Engineer: The target is a bacterial Fis family transcriptional regulator: MEQNISVNYPESLASSLKMNSSEFSNEMKNISLVKLYEIGRISSTLASKVLKITRLDFLDLLQKYKVSYFANGLESELENDFANA

The starting antibody Fv, numbered sequentially along each chain, is: VH: DVQLQESGPSLVKPSQTLSLTCSVTGDSVSSGFWSWIRKFPGNRLEYMGYVDEDGNTLYNPSLKSRISITRDTSKNQYYLDLNSVTTEDTATYYCANMLKYYWGQGTLVTVSA VL: DIVLTQSPATLSVTPGNSVSLSCRASQSLIFGPHWYQQKSHESPRLLIKFADIRVSGIPSRFSGSGSGTDFTLSINSVETEDFGMYFCQQRFSDGWTFGGGTKLEIK

Backbone model:
């Protein structure tokens, strides 16, 4: 059974962004996974599995956050990062 | 300038396999995600599936055992095979890249006896 | 599967007027829908991603809004080139589905 990690934010931050708690939590999860992908710390395969979406959909989602898709074989090299960390 | 062009038969008999080719110019099928989408009479659109740069596929579960999407990188083409067709598979078939949002012009395939 | 219900099925408008097209999802969408335009004898064209992000090159008279289950495509000051079919698509929740479309036609 996989263990989960929680991160706490003040509810007032979510309110200032006009988000309820669920919307805020989902957005933080999306932003963090997209950024970790962008800086090369995780693969699109791992990120998509965590978000429970297809790899194609994760790559499409990057455009929402103005992150570039890696178009060559570099991404498959990064897929081993999880096993090495 | 990217172009996708569908080709294949316009008429297929029930129980046969529908086979279509997408010819790609201006981009390489060896990278990215290459999809098939169909539009039924009455304007209903259905996503069928894709093949990616590693040769992995993802298919609409409603088509699961009937569909195969493959590619030939040396010809810069990818293909749709849909087995055991019925008249309900009559549709306009589009090849498309659903990451970069390029679409072919579509080809009508009629399934009738 | 998630069902997307678009309404109205047909919308008649005089050029220069503004319209709103509805897309309602059978359950809440994690990410808002994409919107496509399809003119006669053309392939679909992406207008809006994720409910409200206009694609580069799409005129500013097109905008999207909504959250949860209710989404809207708005066209301010409709032009003659805007007539055709409009489809919403969700692809990030429980598979990929399209709405049934709204036909925008000249009044």
């Amino acid at each position: 059974m996989e263990q989960n990690i929680s991160v706490n934010y003040p509810e007032s931050l979510a309110s200032s962004l006009k988000m309820n708690s669920s919307e805020f939590s989902n957005e933080m999860k999306n932003i963090s996974l997209v950024k970790l992908y962008e800086i090369g710390r995780i693969s699109s395969t791992l990120a998509s599995k965590v978000l429970k979406i297809t790899r194609l959909d994760f790559l499409d989602l990057l455009q929402k956050y103005k992150v570039s898709y890696f178009a060559n074989g570099l991404e498959s090299e990064l897929e081993n990062d999880f096993a090495n960390a | 300038d990217v172009q996708l062009q569908e080709s294949g038969p316009s008429l297929v008999k029930p129980s046969q396999t529908l086979s279509l080719t997408c010819s790609v110019t201006g981009d390489s099928v060896s990278s990215g995600f290459w999809s098939w989408i169909r539009k039924f009479p009455g304007n209903r659109l259905e996503y069928m599936g894709y093949v990616d740069e590693d040769g992995n596929t993802l298919y609409n579960p409603s088509l699961k055992s009937r569909i195969s999407i493959t590619r030939d990188t040396s010809k810069n083409q990818y293909y749709l095979d849909l087995n055991s067709v019925t008249t309900e598979d009559t549709a306009t078939y589009y090849c498309a890249n659903m990451l970069k949002y390029y679409w072919g012009q579509g080809t009508l395939v009629t399934v009738s006896a | 599967d998630i069902v997307l219900t678009q309404s109205p099925a047909t919308l008649s408008v005089t050029p220069g007027n503004s319209v709103s097209l509805s897309c309602r999802a059978s359950q809440s969408l994690i990410f808002g829908p994409h919107w496509y335009q399809q003119k006669s004898h053309e392939s679909p064209r992406l207008l809006i991603k994720f409910a409200d992000i206009r694609v580069s090159g799409i005129p500013s008279r097109f905008s999207g809004s909504g959250s949860g289950t209710d989404f809207t495509l708005s066209i301010n000051s409709v032009e003659t080139e805007d007539f055709g079919m409009y489809f919403c698509q969700q692809r990030f929740s429980d598979g990929w589905t399209f709405g049934g479309g709204t036909k925008l036609e000249i009044k």

Analyst: All structures and binding effects here are predictions from modelled interfaces, not measurements.

Engineer: VL I30 has no steady contact, and VL F31 rests on target N30 and L61. How does VL I30S/F31D change affinity?

Analyst: Probably raises it. The S30 backbone hydrogen-bonds to target N26, while D31 hydrogen-bonds to target N26 and N30 and forms a salt bridge with K64. Polar partners seem to suit this patch. The pair becomes the reference.

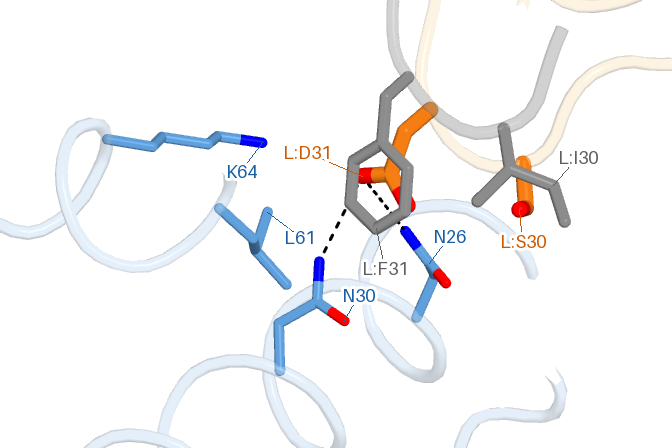
VL I30S/F31D near target N26, N30, L61 and K64, with old side chains gray, new ones orange and target residues blue. Only one of the repeated predictions is pictured each time, with dashes for its possible hydrogen bonds; some don't hold up in repeat predictions, and the text doesn't count them.

Engineer: VH F33 packs against target R55, L56 and L59. Does VH F33S help or hurt?

Analyst: It is predicted to hurt badly, leaving no reliable pose. Serine is probably too small and polar to cover those leucines.

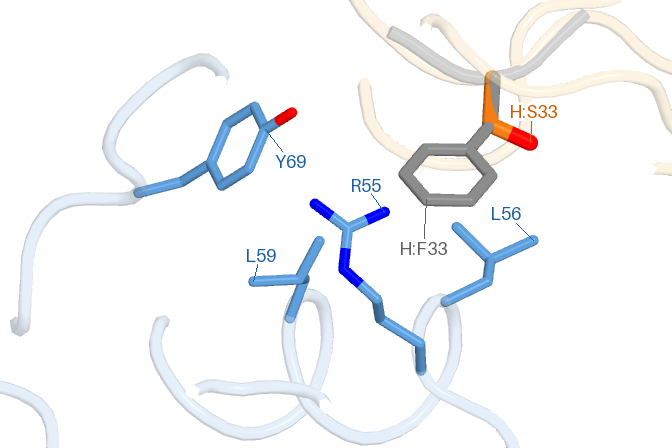
VH F33S laid onto the earlier pose, beside target R55, L56, L59 and Y69.

Engineer: VH Y50 joins F33 against target L56. Does VH F33L/Y50R strengthen or weaken the complex?

Analyst: Weakens it greatly in the model, and the pose is uncertain. Arginine may be unwelcome near target L56 and R55, but neither mutation is isolated.

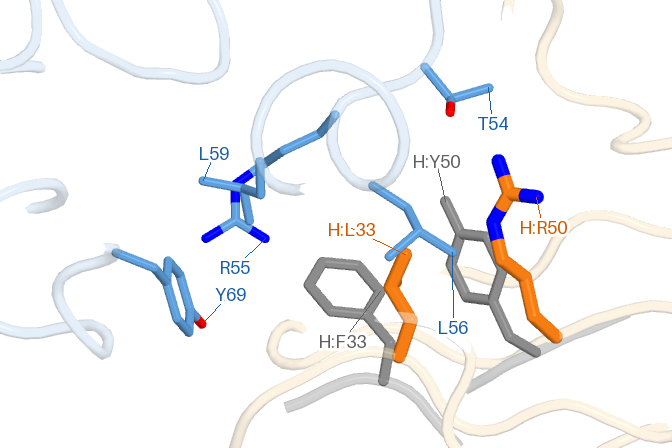
VH F33L/Y50R laid onto the earlier pose, near target T54, R55, L56 and L59.

Engineer: VH Y101 lies against target D60 and hydrogen-bonds to it, while VL D31 holds target N26, N30 and K64. What does VH Y101D with VL D31S do to affinity?

Analyst: Probably lowers it sharply, with no trustworthy pose. An acid could repel target D60, and serine cannot keep the salt bridge to K64.

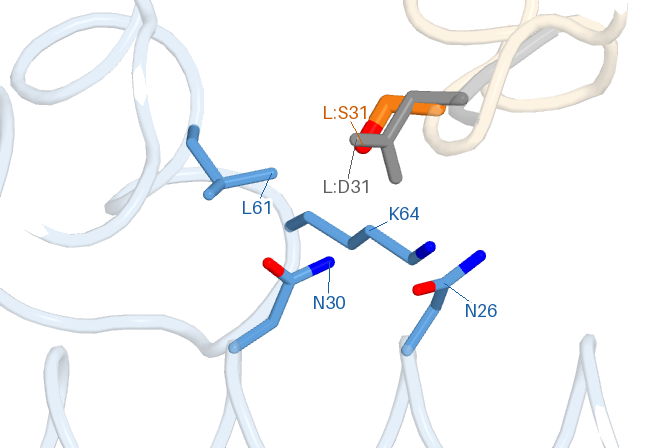
VL D31S near target N26, N30, L61 and K64.

Engineer: VH Y50 covers target L56, and framework VL K49 pairs with target D60 and hydrogen-bonds to Q63. Does VH Y50L with VL K49H help or hurt?

Analyst: Hurts considerably, by prediction, and no convincing pose emerges. Histidine is shorter than lysine and mostly neutral, so it may lose the salt bridge, though leucine could also fit poorly.

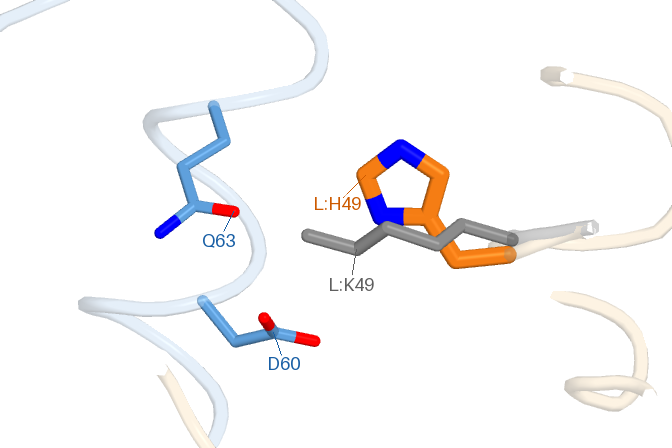
VL K49H laid onto the earlier pose, beside target D60 and Q63.

Engineer: Neither VH G32 nor VL S93 touches the target consistently. Does VH G32S with VL S93R strengthen or weaken the complex?

Analyst: Does neither, as modelled. S32 makes no lasting contact and R93 only grazes target K52 and I53, which probably adds little. The reference stays.

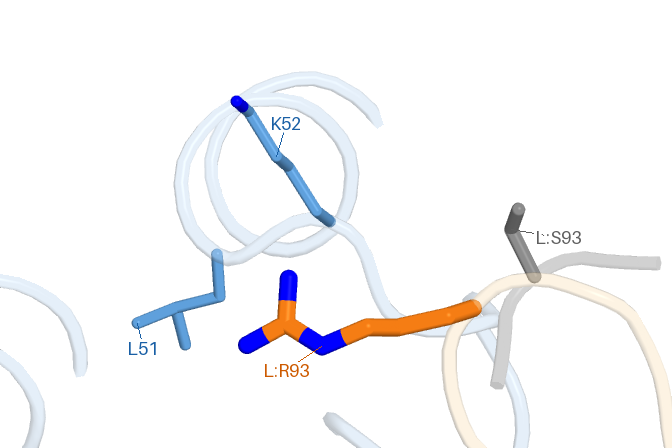
VL S93R near target L51 and K52, with the old binder laid onto the new pose.

Engineer: VL S93 is still free, while VL W96 packs against target L56 and D57 and hydrogen-bonds to D57. How does VL S93V/W96R change affinity?

Analyst: Probably raises it. R96 forms salt bridges with target D57 and D60, and V93 brushes target K52, I53 and T54. VL R91 gives up its bridges to those acids and settles against target I53. R96 may be better placed to balance their charge, though valine could contribute. Both mutations enter the reference.

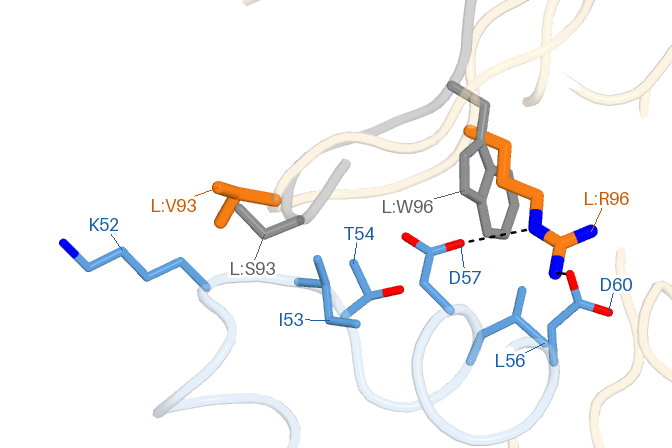
VL S93V/W96R near target K52, I53, T54, L56, D57 and D60.

Engineer: VH L99 nestles among target L56, L59, D60 and Y69, its backbone bonded to Q63, and VL R96 bridges target D57 and D60. Does VH L99G with VL R96W help or hurt?

Analyst: It is expected to hurt severely, with no dependable pose. Tryptophan is tolerated in earlier designs, so I suspect the cavity left by glycine, although the arginine's charge goes too.

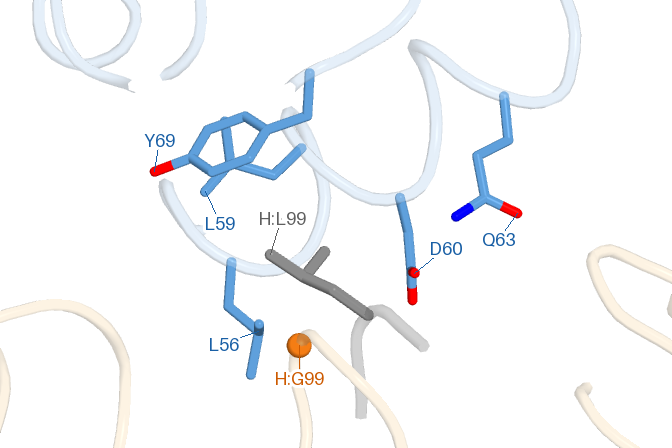
VH L99G near target L56, L59, D60, Q63 and Y69.

Engineer: VL F92 now only skims target T54 and D57. Does VL F92S strengthen or weaken the complex?

Analyst: Strengthens it in the prediction, making this the reference. S92 lightly touches target K52, I53, T54 and D57, which hardly explains the gain. Shedding an underused ring may let the loop settle.

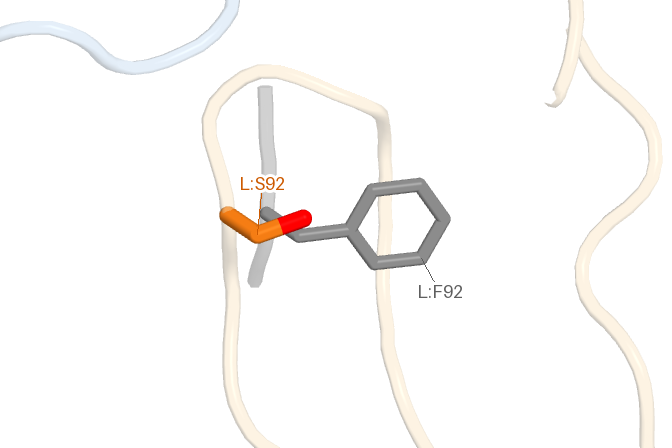
VL F92S, with no target residue close enough to be drawn.

Engineer: VH Y50 leans on target L56, and VH D52 forms a salt bridge with target R55. What happens to affinity with VH Y50D/D52G?

Analyst: It probably falls steeply. The pose shifts, D50 scarcely reaches target L56, and G52 has no steady partner. Losing hydrophobic cover and a charge pair together is the likely cause.

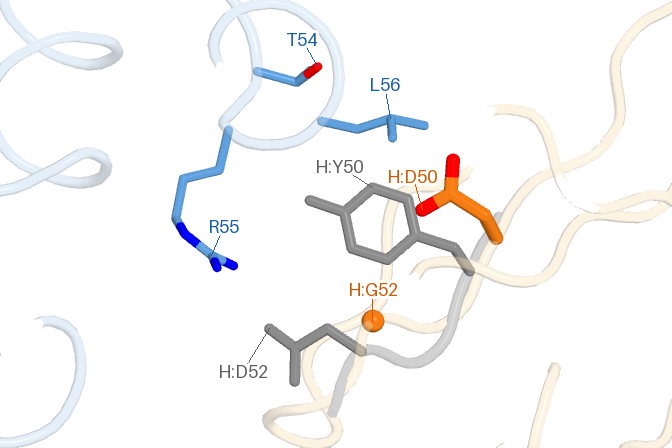
VH Y50D/D52G near target T54, R55 and L56.

Engineer: VH E53 pairs with target R55 and touches N72, but sits near the like-charged target E75. VL D31 has its polar network. Does VH E53D with VL D31F help or hurt?

Analyst: Hurts greatly, as computed. D53 keeps the bridge to target R55 and hydrogen-bonds to Y69 and N72. F31 packs against target N30, I53 and L61 but loses the polar bonds, my main suspect. VL R96 also loses target D60, while VL R91 regains D57.

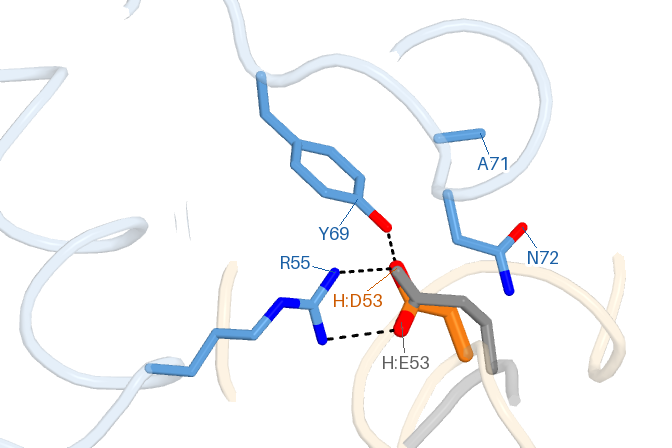
VH E53D near target R55, Y69, A71 and N72.

Engineer: VH L58 rests on target T54, and VH L99 on target L56, L59, D60 and Y69. Does VH L58Y/L99F strengthen or weaken the complex?

Analyst: The model has it much weaker. Y58 still meets target T54, but F99 and VH Y101 no longer pack against target D60. The larger ring may pry this region apart.

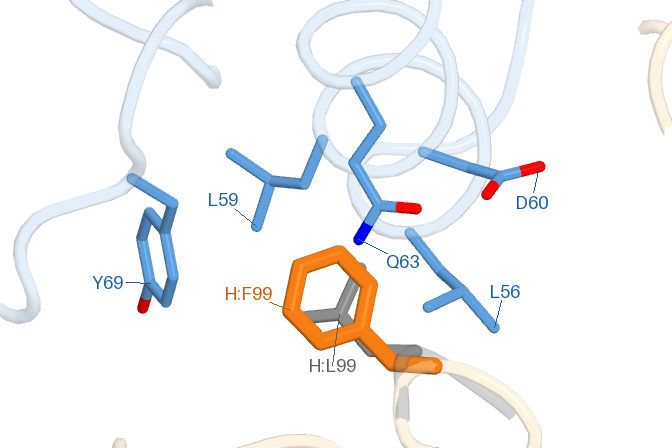
VH L99F near target L56, L59, D60, Q63 and Y69.

Engineer: VH D52 pairs with target R55, and VH Y101 hydrogen-bonds to target D60. How does VH D52Q/Y101F change affinity?

Analyst: Probably lowers it. Each replacement only grazes its former partner. Glutamine lacks the charge and phenylalanine the hydroxyl, so either loss could matter.

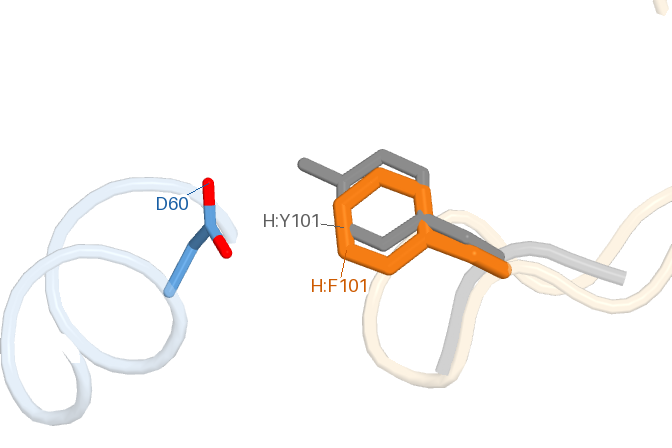
VH Y101F beside target D60.

Engineer: VL S30 touches target N26 and bonds to it through the backbone, while VL V93 now packs against target K52. Does VL S30K/V93G help or hurt?

Analyst: Hurts, in the prediction. K30 keeps that bond and adds one to the backbone of target L51, and VL R91 leaves target I53 to bridge D57 and D60. But G93 loses contact, and its missing packing or extra flexibility may outweigh the gains.

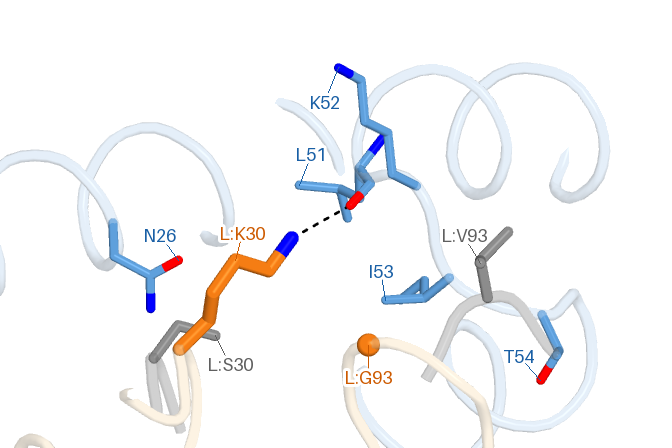
VL S30K/V93G near target N26, L51, K52, I53 and T54.

Engineer: VH F33 and L99 both cover target L56 and L59. Does VH F33Y/L99R strengthen or weaken the complex?

Analyst: It is predicted to weaken it drastically, with no credible pose. Burying a charge against leucines is probably costly, though tyrosine's hydroxyl may also interfere.

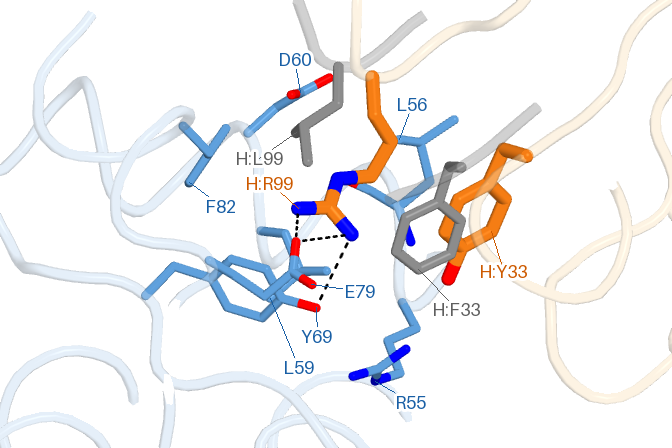
VH F33Y/L99R near target R55, L56, L59, D60 and Y69.

Engineer: VH M98 just brushes target L56, and VL S30 sits against target N26. How does VH M98L with VL S30A change affinity?

Analyst: Probably raises it, so the pair joins the reference. L98 grazes target L56 and D60, and A30 keeps the backbone bond to N26. Elsewhere, VL S67 hydrogen-bonds to target E23 and VL V93 gains a backbone-to-backbone bond with target K52, while VL R91 leaves I53. A subtle reseating may explain the gain.

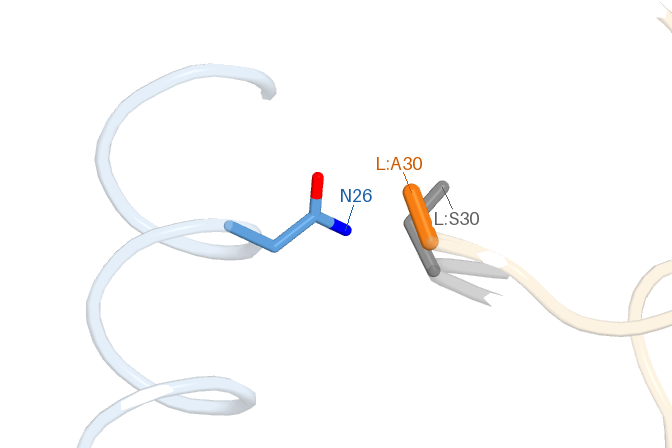
VL S30A beside target N26.

Engineer: VH F33 still spans target R55, L56 and L59. Does VH F33I help or hurt?

Analyst: Neither, as modelled, so phenylalanine stays. I33 packs only against target L56, which VH L98 now also covers, perhaps compensating. Given serine's earlier result, hydrophobic bulk seems more important here than a ring.

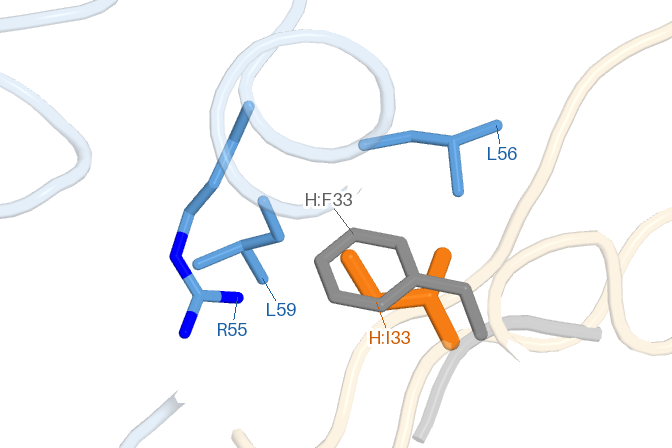
VH F33I near target R55, L56 and L59.

Engineer: Which design comes out best?

Analyst: The one with VH M98L and VL I30A/F31D/F92S/S93V/W96R, predicted to bind far better than the start, with a confidently modelled interface: VH: DVQLQESGPSLVKPSQTLSLTCSVTGDSVSSGFWSWIRKFPGNRLEYMGYVDEDGNTLYNPSLKSRISITRDTSKNQYYLDLNSVTTEDTATYYCANLLKYYWGQGTLVTVSA VL: DIVLTQSPATLSVTPGNSVSLSCRASQSLADGPHWYQQKSHESPRLLIKFADIRVSGIPSRFSGSGSGTDFTLSINSVETEDFGMYFCQQRSVDGRTFGGGTKLEIK

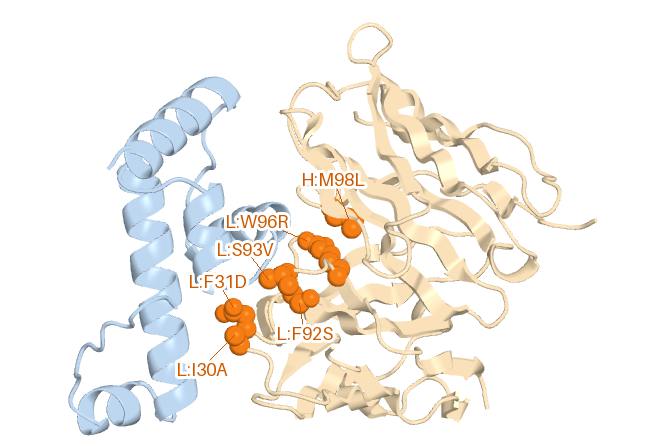
The final complex, target pale blue and binder pale orange, with side chains that differ from the start as orange spheres.

Engineer: What does this target want from a binder?

Analyst: The predictions favor hydrophobic cover over target L56 and L59, ringed by complementary charges. That cover comes from phenylalanine or isoleucine at VH 33, tyrosine at VH 50 and leucine at VH 99. Around it, acidic VH D52 and E53 meet target R55. VL R96 pairs with target D57 and D60, and D60 also takes VL K49 and hydrogen bonds from VH Y101 and VL H34. VL D31 suits target N26, N30 and K64, with small residues at VL 30 and 92 and valine at VL 93.

They disfavor a small polar residue at VH 33, as well as variants that hollow out, enlarge or charge VH 99, replace VH Y50, put an acid beside target D60, or strip its polar partners or those of R55 and K64. Most of that evidence comes from paired mutations, so individual contributions remain uncertain.